Scientist: The target is a DUF4326 domain-containing protein from Actinomycetes.

Its sequence is MTRRLLPPPPPPRETKRIQLSRALGFRKQAGVVVVTRSTRWGNPWRVVPVRDPNFPLGDAADVLHVNGDRSMGRFPRFSTVPETGASYWAVRAFERDLTQEFIDDVYEHLHGKDLACWCPLSTPTVPFYCHADVLLRLARG

The starting nanobody, numbered sequentially along its chain, is QVQLQESGGGLVQAGGSLRLSCAVSGITFNPDITYWYRQAPGKQRELVAIIALNGIAAYADSAKGRFTISRDNTKNTVYLQMDNLKPEDTAVYYCNAFVDFRHYWGQGTQVTVSS

Computed backbone of the complex, before any changes:
Amino acid sequence: MTRRLLPPPPPPRETKRIQLSRALGFRKQAGVVVVTRSTRWGNPWRVVPVRDPNFPLGDAADVLHVNGDRSMGRFPRFSTVPETGASYWAVRAFERDLTQEFIDDVYEHLHGKDLACWCPLSTPTVPFYCHADVLLRLARG
Amino acid sequence: QVQLQESGGGLVQAGGSLRLSCAVSGITFNPDITYWYRQAPGKQRELVAIIALNGIAAYADSAKGRFTISRDNTKNTVYLQMDNLKPEDTAVYYCNAFVDFRHYWGQGTQVTVSS
């Protein structure tokens, strides 16, 4: 009996992603965990905006690894077809690189927490996929 | 090794039609994204159309209403149907496939539209 730990309770169903802001008066609420690239929770695949007239609206992005020499190339920065967009593939690379050890750490440390990053929130007409959305799902179990 | 081969180019009079094909070999699955680009002499390469694995497509403004991208996953082939062709559509057309987090390029097929 004494050696068996109870599982943690499931997180509140409505944990969410919060967008960080530098705007005057912005305040991060208590209990929110920052998951930006500077933290252990960050996505090492960067979405780097670039102007390219060959893309819709002249708006593209390169997807690059923080270690330098690795690149997935260039994508539309925003798209009505999310699976063609840069943020989608940066997050898919994040998911590909997950280890079981990291997944366990996410559950242990982020369970029940709202997560904050710089990425834009999705709108009804412009989806934005972020690694924090992956972390939210992993933290729920 | 992933290889792409374009075909279906050629000479056509203005108002005519061509269907380009991009066949992918060296893998047993379909690319997550396939692109059609074109490059006219002295111009930068420009995006024409994109298709995702699920078949949803998007088009550059110059292609909308005249070009249709489609895919046949059983043949691992993507098509670009080009209708109402104009002399300004003259270019080398390239396919690009995004597979296993990398982009691969075909060698291109020439499309020439005479007036």
């Amino acid at each position: 009996m004494t050696r068996r730990l109870l599982p943690p309770p499931p997180p509140p169903r409505e944990t969410k992603r919060i967008q960080l802001s530098r705007a005057l008066g912005f305040r991060k609420q208590a209990g929110v965990v920052v998951v930006t690239r500077s933290t252990r929770w960050g996505n090492p695949w960067r979405v780097v905006p670039v102007r390219d007239p060959n893309f819709p609206l002249g708006d593209a992005a390169d997807v690059l690894h923080v270690n330098g020499d690795r690149s997935m190339g260039r994508f539309p920065r925003f798209s009505t077809v999310p699976e063609t967009g840069a943020s989608y593939w940066a997050v898919r690379a994040f998911e590909r690189d997950l280890t079981q050890e990291f997944i366990d750490d996410v559950y242990e440390h982020l369970h029940g927490k709202d997560l904050a990053c710089w990425c834009p929130l999705s709108t009804p007409t412009v989806p934005f996929y972020c690694h924090a959305d992956v972390l939210l799902r992993l933290a729920r179990g | 090794q992933v290889q792409l081969q374009e075909s279906g180019g050629g000479l056509v009079q203005a108002g005519g039609s061509l269907r380009l094909s991009c066949a992918v070999s060296g893998i047993t699955f379909n690319p997550d994204i396939t692109y059609w680009y074109r490059q006219a002499p002295g111009k930068q390469r420009e995006l024409v159309a994109i298709i995702a694995l699920n078949g949803i497509a998007a088009y550059a403004d110059s292609a909308k209403g005249r070009f249709t991208i489609s895919r046949d996953n059983t043949k691992n082939t993507v098509y670009l149907q080009m209708d109402n062709l104009k002399p300004e559509d003259t270019a080398v057309y390239y396919c690009n496939a995004f597979v296993d987090f990398r982009h691969y390029w075909g060698q291109g097929t020439q499309v020439t539209v005479s007036s």

Colleague: Every structure and every effect on binding here is computed, not measured.

Scientist: What does D32E+F98Y+F101V do to the starting design?

Colleague: It ranks far worse. In the parent, all three binder residues lie against the target's W89. D32 reaches it from CDR1, while in CDR3, F98 also meets target M72 and F75, and F101 meets M72, R92, A93 and R96. The variant has no reliable predicted pose. Disturbing so much around one tryptophan could explain that, but the edits can't be judged separately.

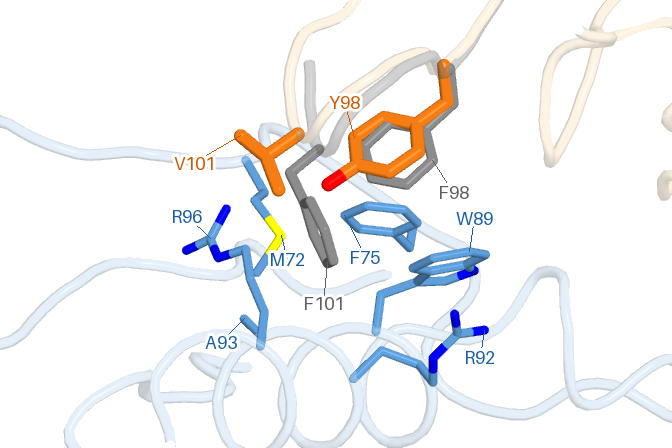
F98Y and F101V near target M72, F75 and W89, with old side chains in gray, new ones in orange and target residues in blue. Only one of the repeated predictions is pictured each time, with dashes for its possible hydrogen bonds; some don't hold up in repeat predictions, and the text doesn't count them.

Scientist: And F101E by itself?

Colleague: That is expected to hurt badly, and no convincing complex emerges. Glutamate might seem a good partner for the target's R92 and R96, but the parent's ring also covers M72, W89 and A93. A charged group is probably a poor substitute on that nonpolar surface.

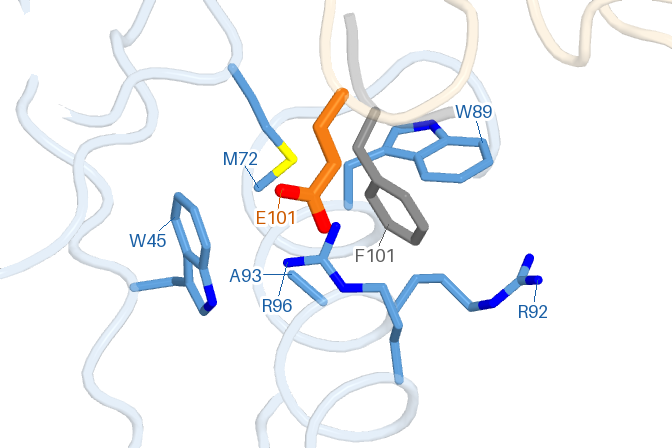
F101E with target M72, W89, R92, A93 and R96.

Scientist: How about the shorter acid, F101D?

Colleague: It too ranks far below the parent, with no dependable pose. Aspartate offers even less nonpolar surface to target M72 and W89. At either length, the nearby arginines apparently can't repay the loss of the ring.

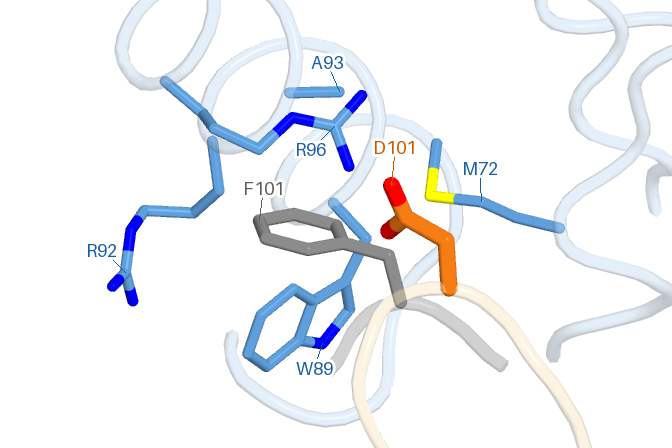
F101D beside target M72, W89, R92 and R96.

Scientist: What happens with N54D in the binder's CDR2?

Colleague: The design ranks much worse. The binder's N54 only grazes the target's E83, and with aspartate there the binding mode becomes uncertain. The size hardly changes, so repulsion between two acids is a plausible cause.

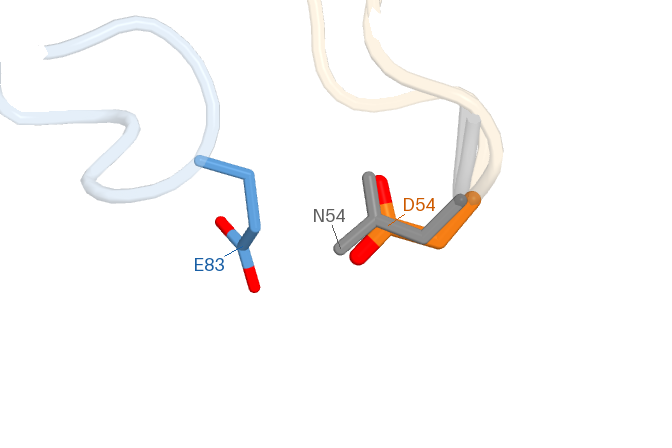
N54D next to target E83.

Scientist: How does I56Y+H103Q fare?

Colleague: It is expected to hurt. In the parent, binder I56 in CDR2 rests on V81 in a target loop, and H103 in CDR3 hydrogen-bonds to the backbone of target M72. Tyrosine brings bulk and a hydroxyl, and glutamine swaps a ring for a flexible amide. Without a trustworthy pose, I can't say which matters.

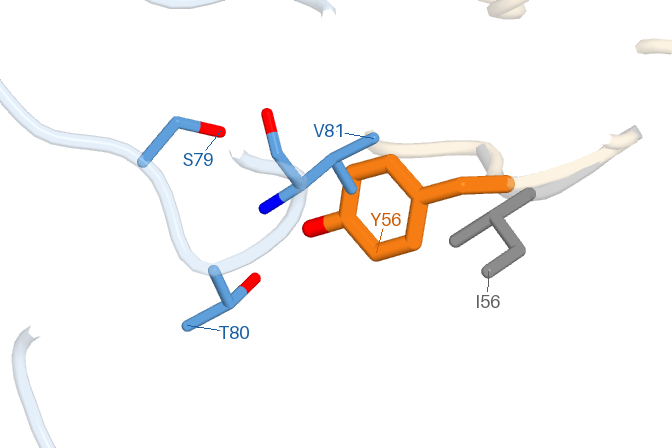
I56Y with target S79, T80 and V81.

Scientist: And changing CDR3 with F98M+H103E?

Colleague: That pair ranks far worse and can't be placed on the target with confidence. Methionine stays hydrophobic but lacks the flat face F98 presents to target M72, F75 and W89. Glutamate adds a charge where H103 bonds to the M72 backbone. Either could be responsible.

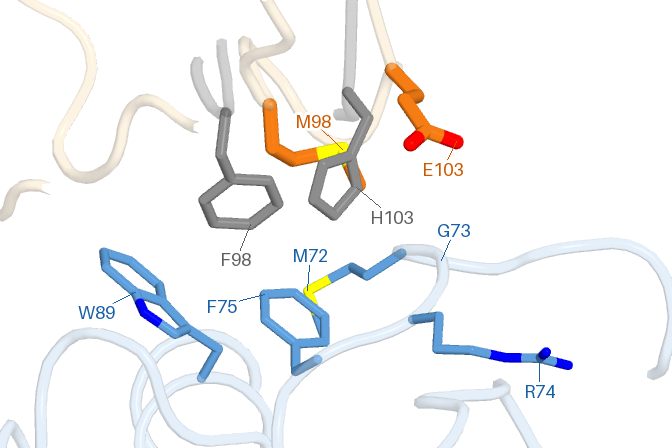
F98M and H103E among target M72, G73, R74, F75 and W89.

Scientist: What about F98Y alone?

Colleague: The single edit is expected to hurt severely, and the pose is again unresolved. All it adds is a hydroxyl. My inference is that the space among target M72, F75 and W89 offers that group too little room or no hydrogen-bond partner.

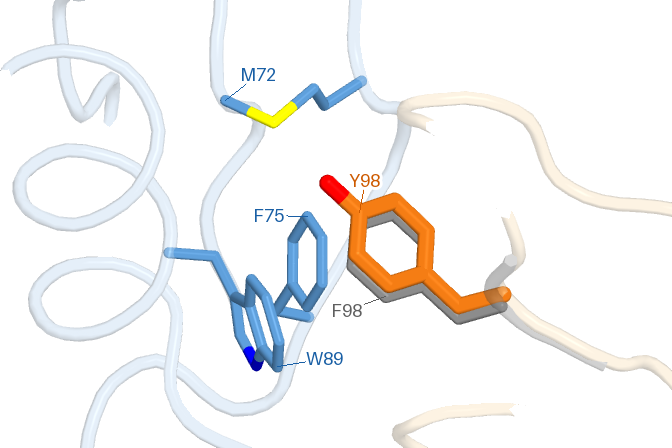
F98Y with target M72, F75 and W89.

Scientist: Where does F101L land?

Colleague: Far below the parent, with no settled pose. Leucine is nonpolar, so charge can't be the whole story at this position. Phenylalanine spans from the target's M72 to the helical residues W89, R92, A93 and R96, and a shorter, branched side chain probably can't cover the same ground.

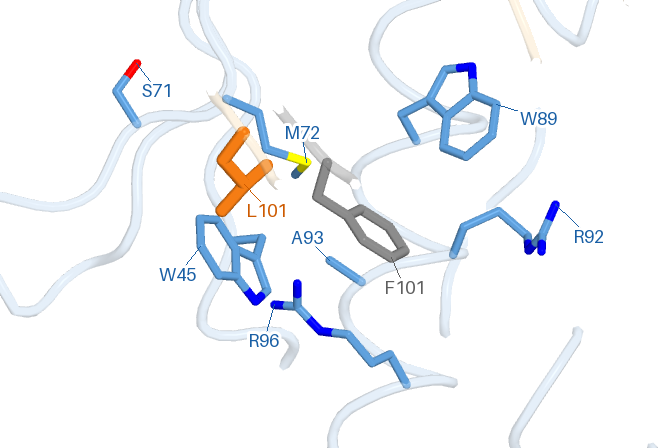
F101L near target M72, W89, R92, A93 and R96.

Scientist: What comes of A57T+Y59F?

Colleague: It ranks better and becomes the parent. In CDR2, binder position 57 only brushes target V81 before and after, and 59 has no lasting contact with either ring. The changes appear elsewhere. Binder Y35 gains contact with target P76 and a hydrogen bond to the T84 backbone, and binder Y37 meets target F55. Meanwhile binder I33 leaves target F75, and H103 loses its bond to M72. The benefit looks indirect, and this step doesn't separate the two edits.

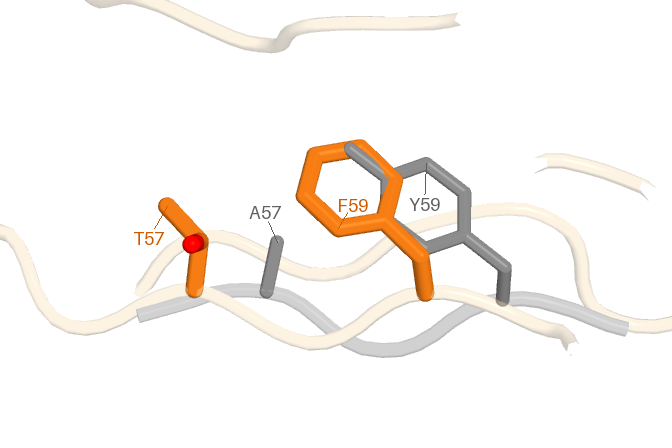
A57T and Y59F, with no target residue near enough to draw.

Scientist: On that parent, what does I56W do?

Colleague: It is expected to help, and it is carried forward. Isoleucine touches only the target's V81, whereas tryptophan spreads across target P56, P76, S79, V81 and T84. The pose shifts as well. Binder I33 trades W89 for F75, and binder Y35 leaves P76 and T84 to lie on F55 and hydrogen-bond to the R74 backbone.

The broad indole probably fills space that isoleucine leaves open. That needn't hold for every aromatic, since tyrosine here ranks worse, at least when paired with H103Q.

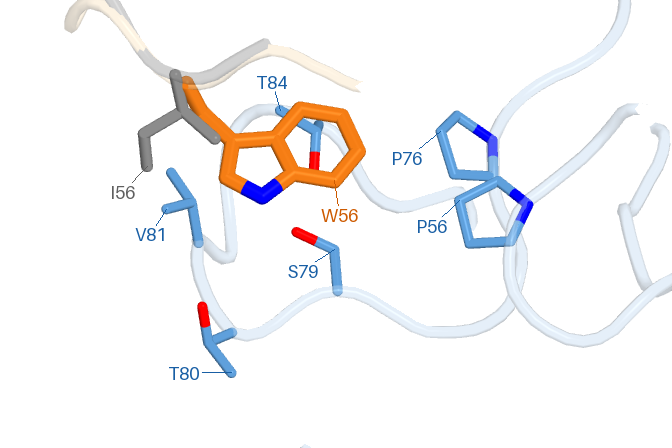
I56W with target P56, P76, S79, V81 and T84.

Scientist: How does A58K+H103F compare?

Colleague: It ranks much worse than the parent. There, binder A58 in CDR2 sits against target P56, and H103 again bonds to the M72 backbone while touching G73. The edits put a long, charged chain at the first site and remove side-chain hydrogen bonding at the second. No clear pose remains to tell their effects apart.

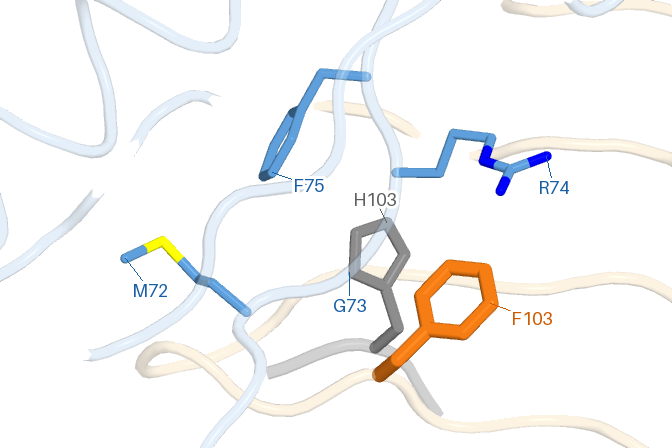
H103F beside target M72, G73, R74 and F75.

Scientist: And W56I+A58K+H103F?

Colleague: That is also expected to hurt greatly, with the complex left uncertain. It repeats the previous pair and removes the tryptophan that covers the target's loop residues, including P56 and V81. Making binder position 56 smaller evidently doesn't rescue the pair.

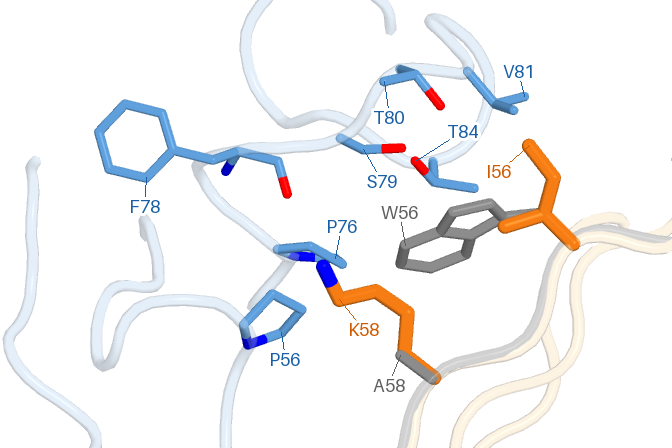
W56I and A58K near target P56, P76, S79, V81 and T84.

Scientist: What is the result of D32E+N54L+F101H?

Colleague: It ranks far worse and yields no credible pose. Glutamate lengthens the acid beside target W89, and leucine replaces an amide lying lightly against V81 and E83. Histidine puts a smaller, more polar ring where F101 spans M72 and the helix. Given the other edits at 101, I suspect the histidine, but it isn't isolated.

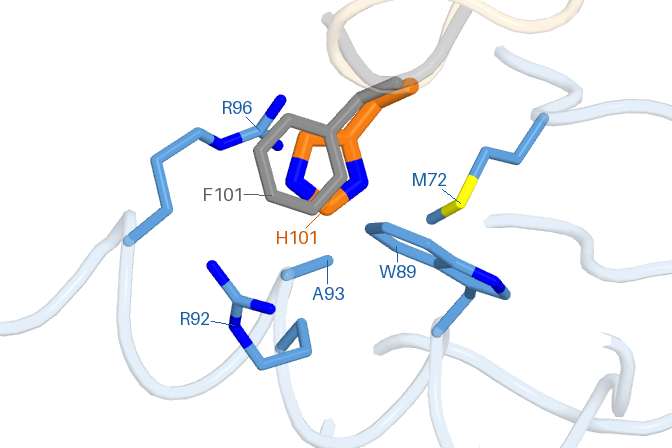
F101H with target M72, W89, R92, A93 and R96.

Scientist: What does A58K do on its own?

Colleague: It ranks far worse, again without a firm pose. Alanine's methyl group fits against the target's P56, where lysine probably crowds the proline or buries a charge. This edit could account for both earlier steps containing it, so those say little about H103F.

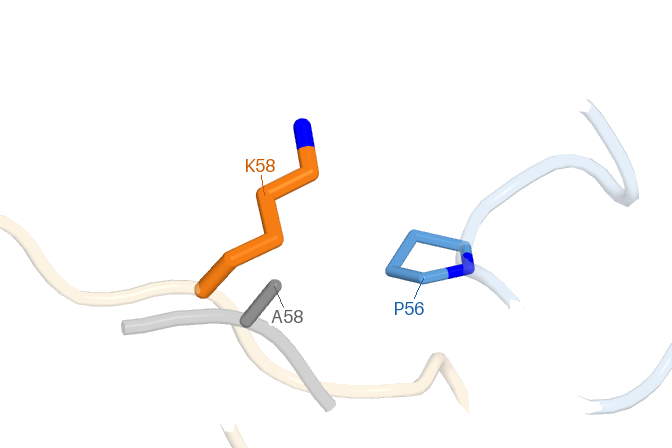
A58K next to target P56.

Scientist: And F29S, in CDR1?

Colleague: That is expected to hurt. Neither side chain makes a persistent target contact. Even so, binder Y35 loses target F55, binder I50 loses target P76, and the framework's E46 loses a hydrogen bond to the target's N54. The binder's own N54 gains one to target E83. Phenylalanine may support the shape of CDR1, though the contacts don't establish that.

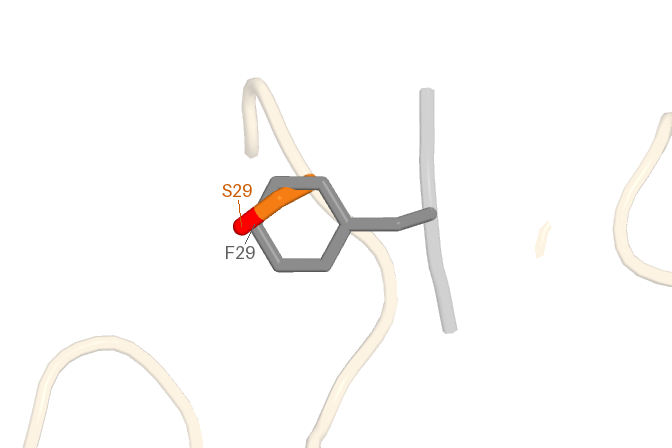
F29S, with no target residue within drawing range.

Scientist: How about T57A+A58K+H103F?

Colleague: The combination ranks far below the parent and has no well-defined pose. Binder T57 has no stable target contact to lose, and H103F gives up the bond to target M72. The lysine beside target P56 is the likeliest cause, since it hurts so much alone.

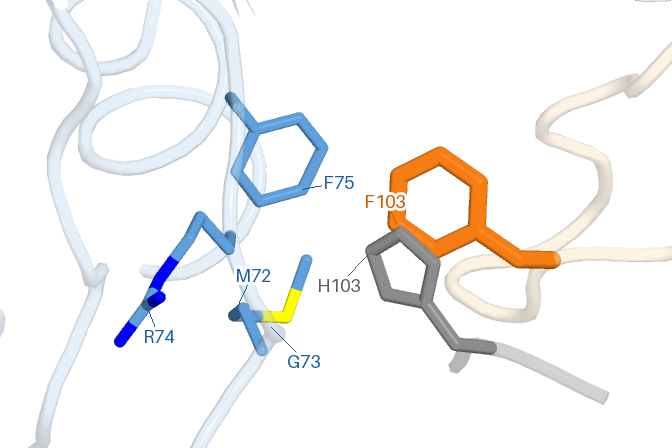
H103F near target M72, G73, R74 and F75.

Scientist: What about D32N+T57A+H103F?

Colleague: This ranks better and becomes the parent. Binder N32 keeps the contact with target W89 while shedding a charge, and position 57 stays clear of the target. F103 gives up histidine's bond to M72, keeps G73 and adds F75, and binder I50 gains target P56.

Nonpolar contact along the target's strand may outweigh the lost hydrogen bond, but the three edits share the credit. The return to A57 also suggests that threonine isn't essential.

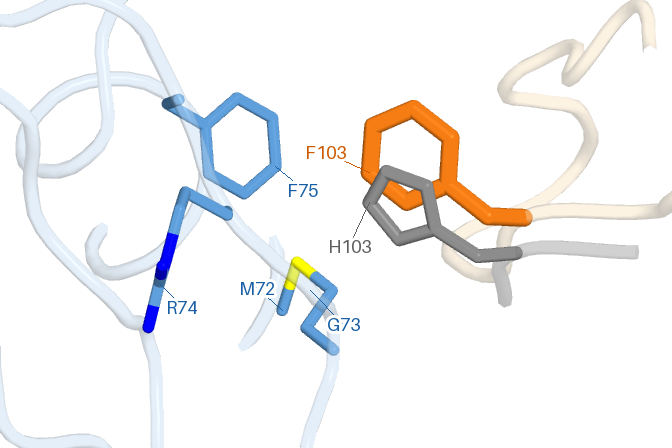
H103F with target M72, G73, R74 and F75.

Scientist: And F103Y from there?

Colleague: It is expected to hurt a great deal. Phenylalanine lies on target G73 and F75, while tyrosine lies on R74 and hydrogen-bonds to its backbone. The pose shifts, and binder I33 loses target T84, Y35 loses F55, and I50 loses P56. The new hydrogen bond seems to come at the cost of packing across the interface.

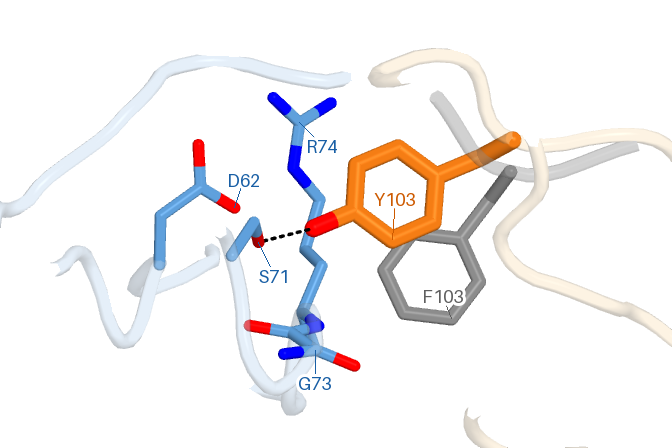
F103Y with target D62, S71, G73 and R74.

Scientist: Which design ranks best overall?

Colleague: The one carrying D32N+I56W+Y59F+H103F. It ranks far better than the start, and its interface is predicted with confidence.

Its sequence is QVQLQESGGGLVQAGGSLRLSCAVSGITFNPNITYWYRQAPGKQRELVAIIALNGWAAFADSAKGRFTISRDNTKNTVYLQMDNLKPEDTAVYYCNAFVDFRFYWGQGTQVTVSS

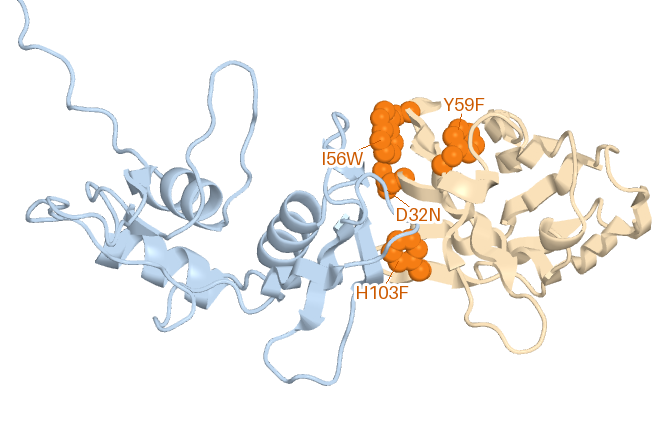
The whole final complex, with the target in pale blue, the binder in pale orange and side chains that differ from the start as orange spheres.

Scientist: So what does this target want from a binder?

Colleague: The predictions favor broad, mostly nonpolar packing with closely matched shapes. In CDR3 that means phenylalanine at 98, against target M72, F75 and W89, and at 101, reaching from M72 across the helix to R96. Phenylalanine also fits at 103, on G73 and F75, although its benefit is never isolated.

In CDR2 they favor tryptophan at 56, which finally rests on target S79, V81 and T84, with a small alanine kept at 58 and a neutral asparagine at 54. Binder I50 covers target F55, P56 and P76. In CDR1, N32 meets target W89, I33 meets F75, E83 and T84, and Y35 lies on F55 and bonds to the R74 backbone. The framework's E46, L47 and A60 gather around the target's N54.

The edits to avoid, by these predictions, are an added hydroxyl at binder 98 or 103, acids or smaller side chains at 101, aspartate at 54 and lysine at 58. They also favor keeping F29, even though it makes no lasting contact with the target.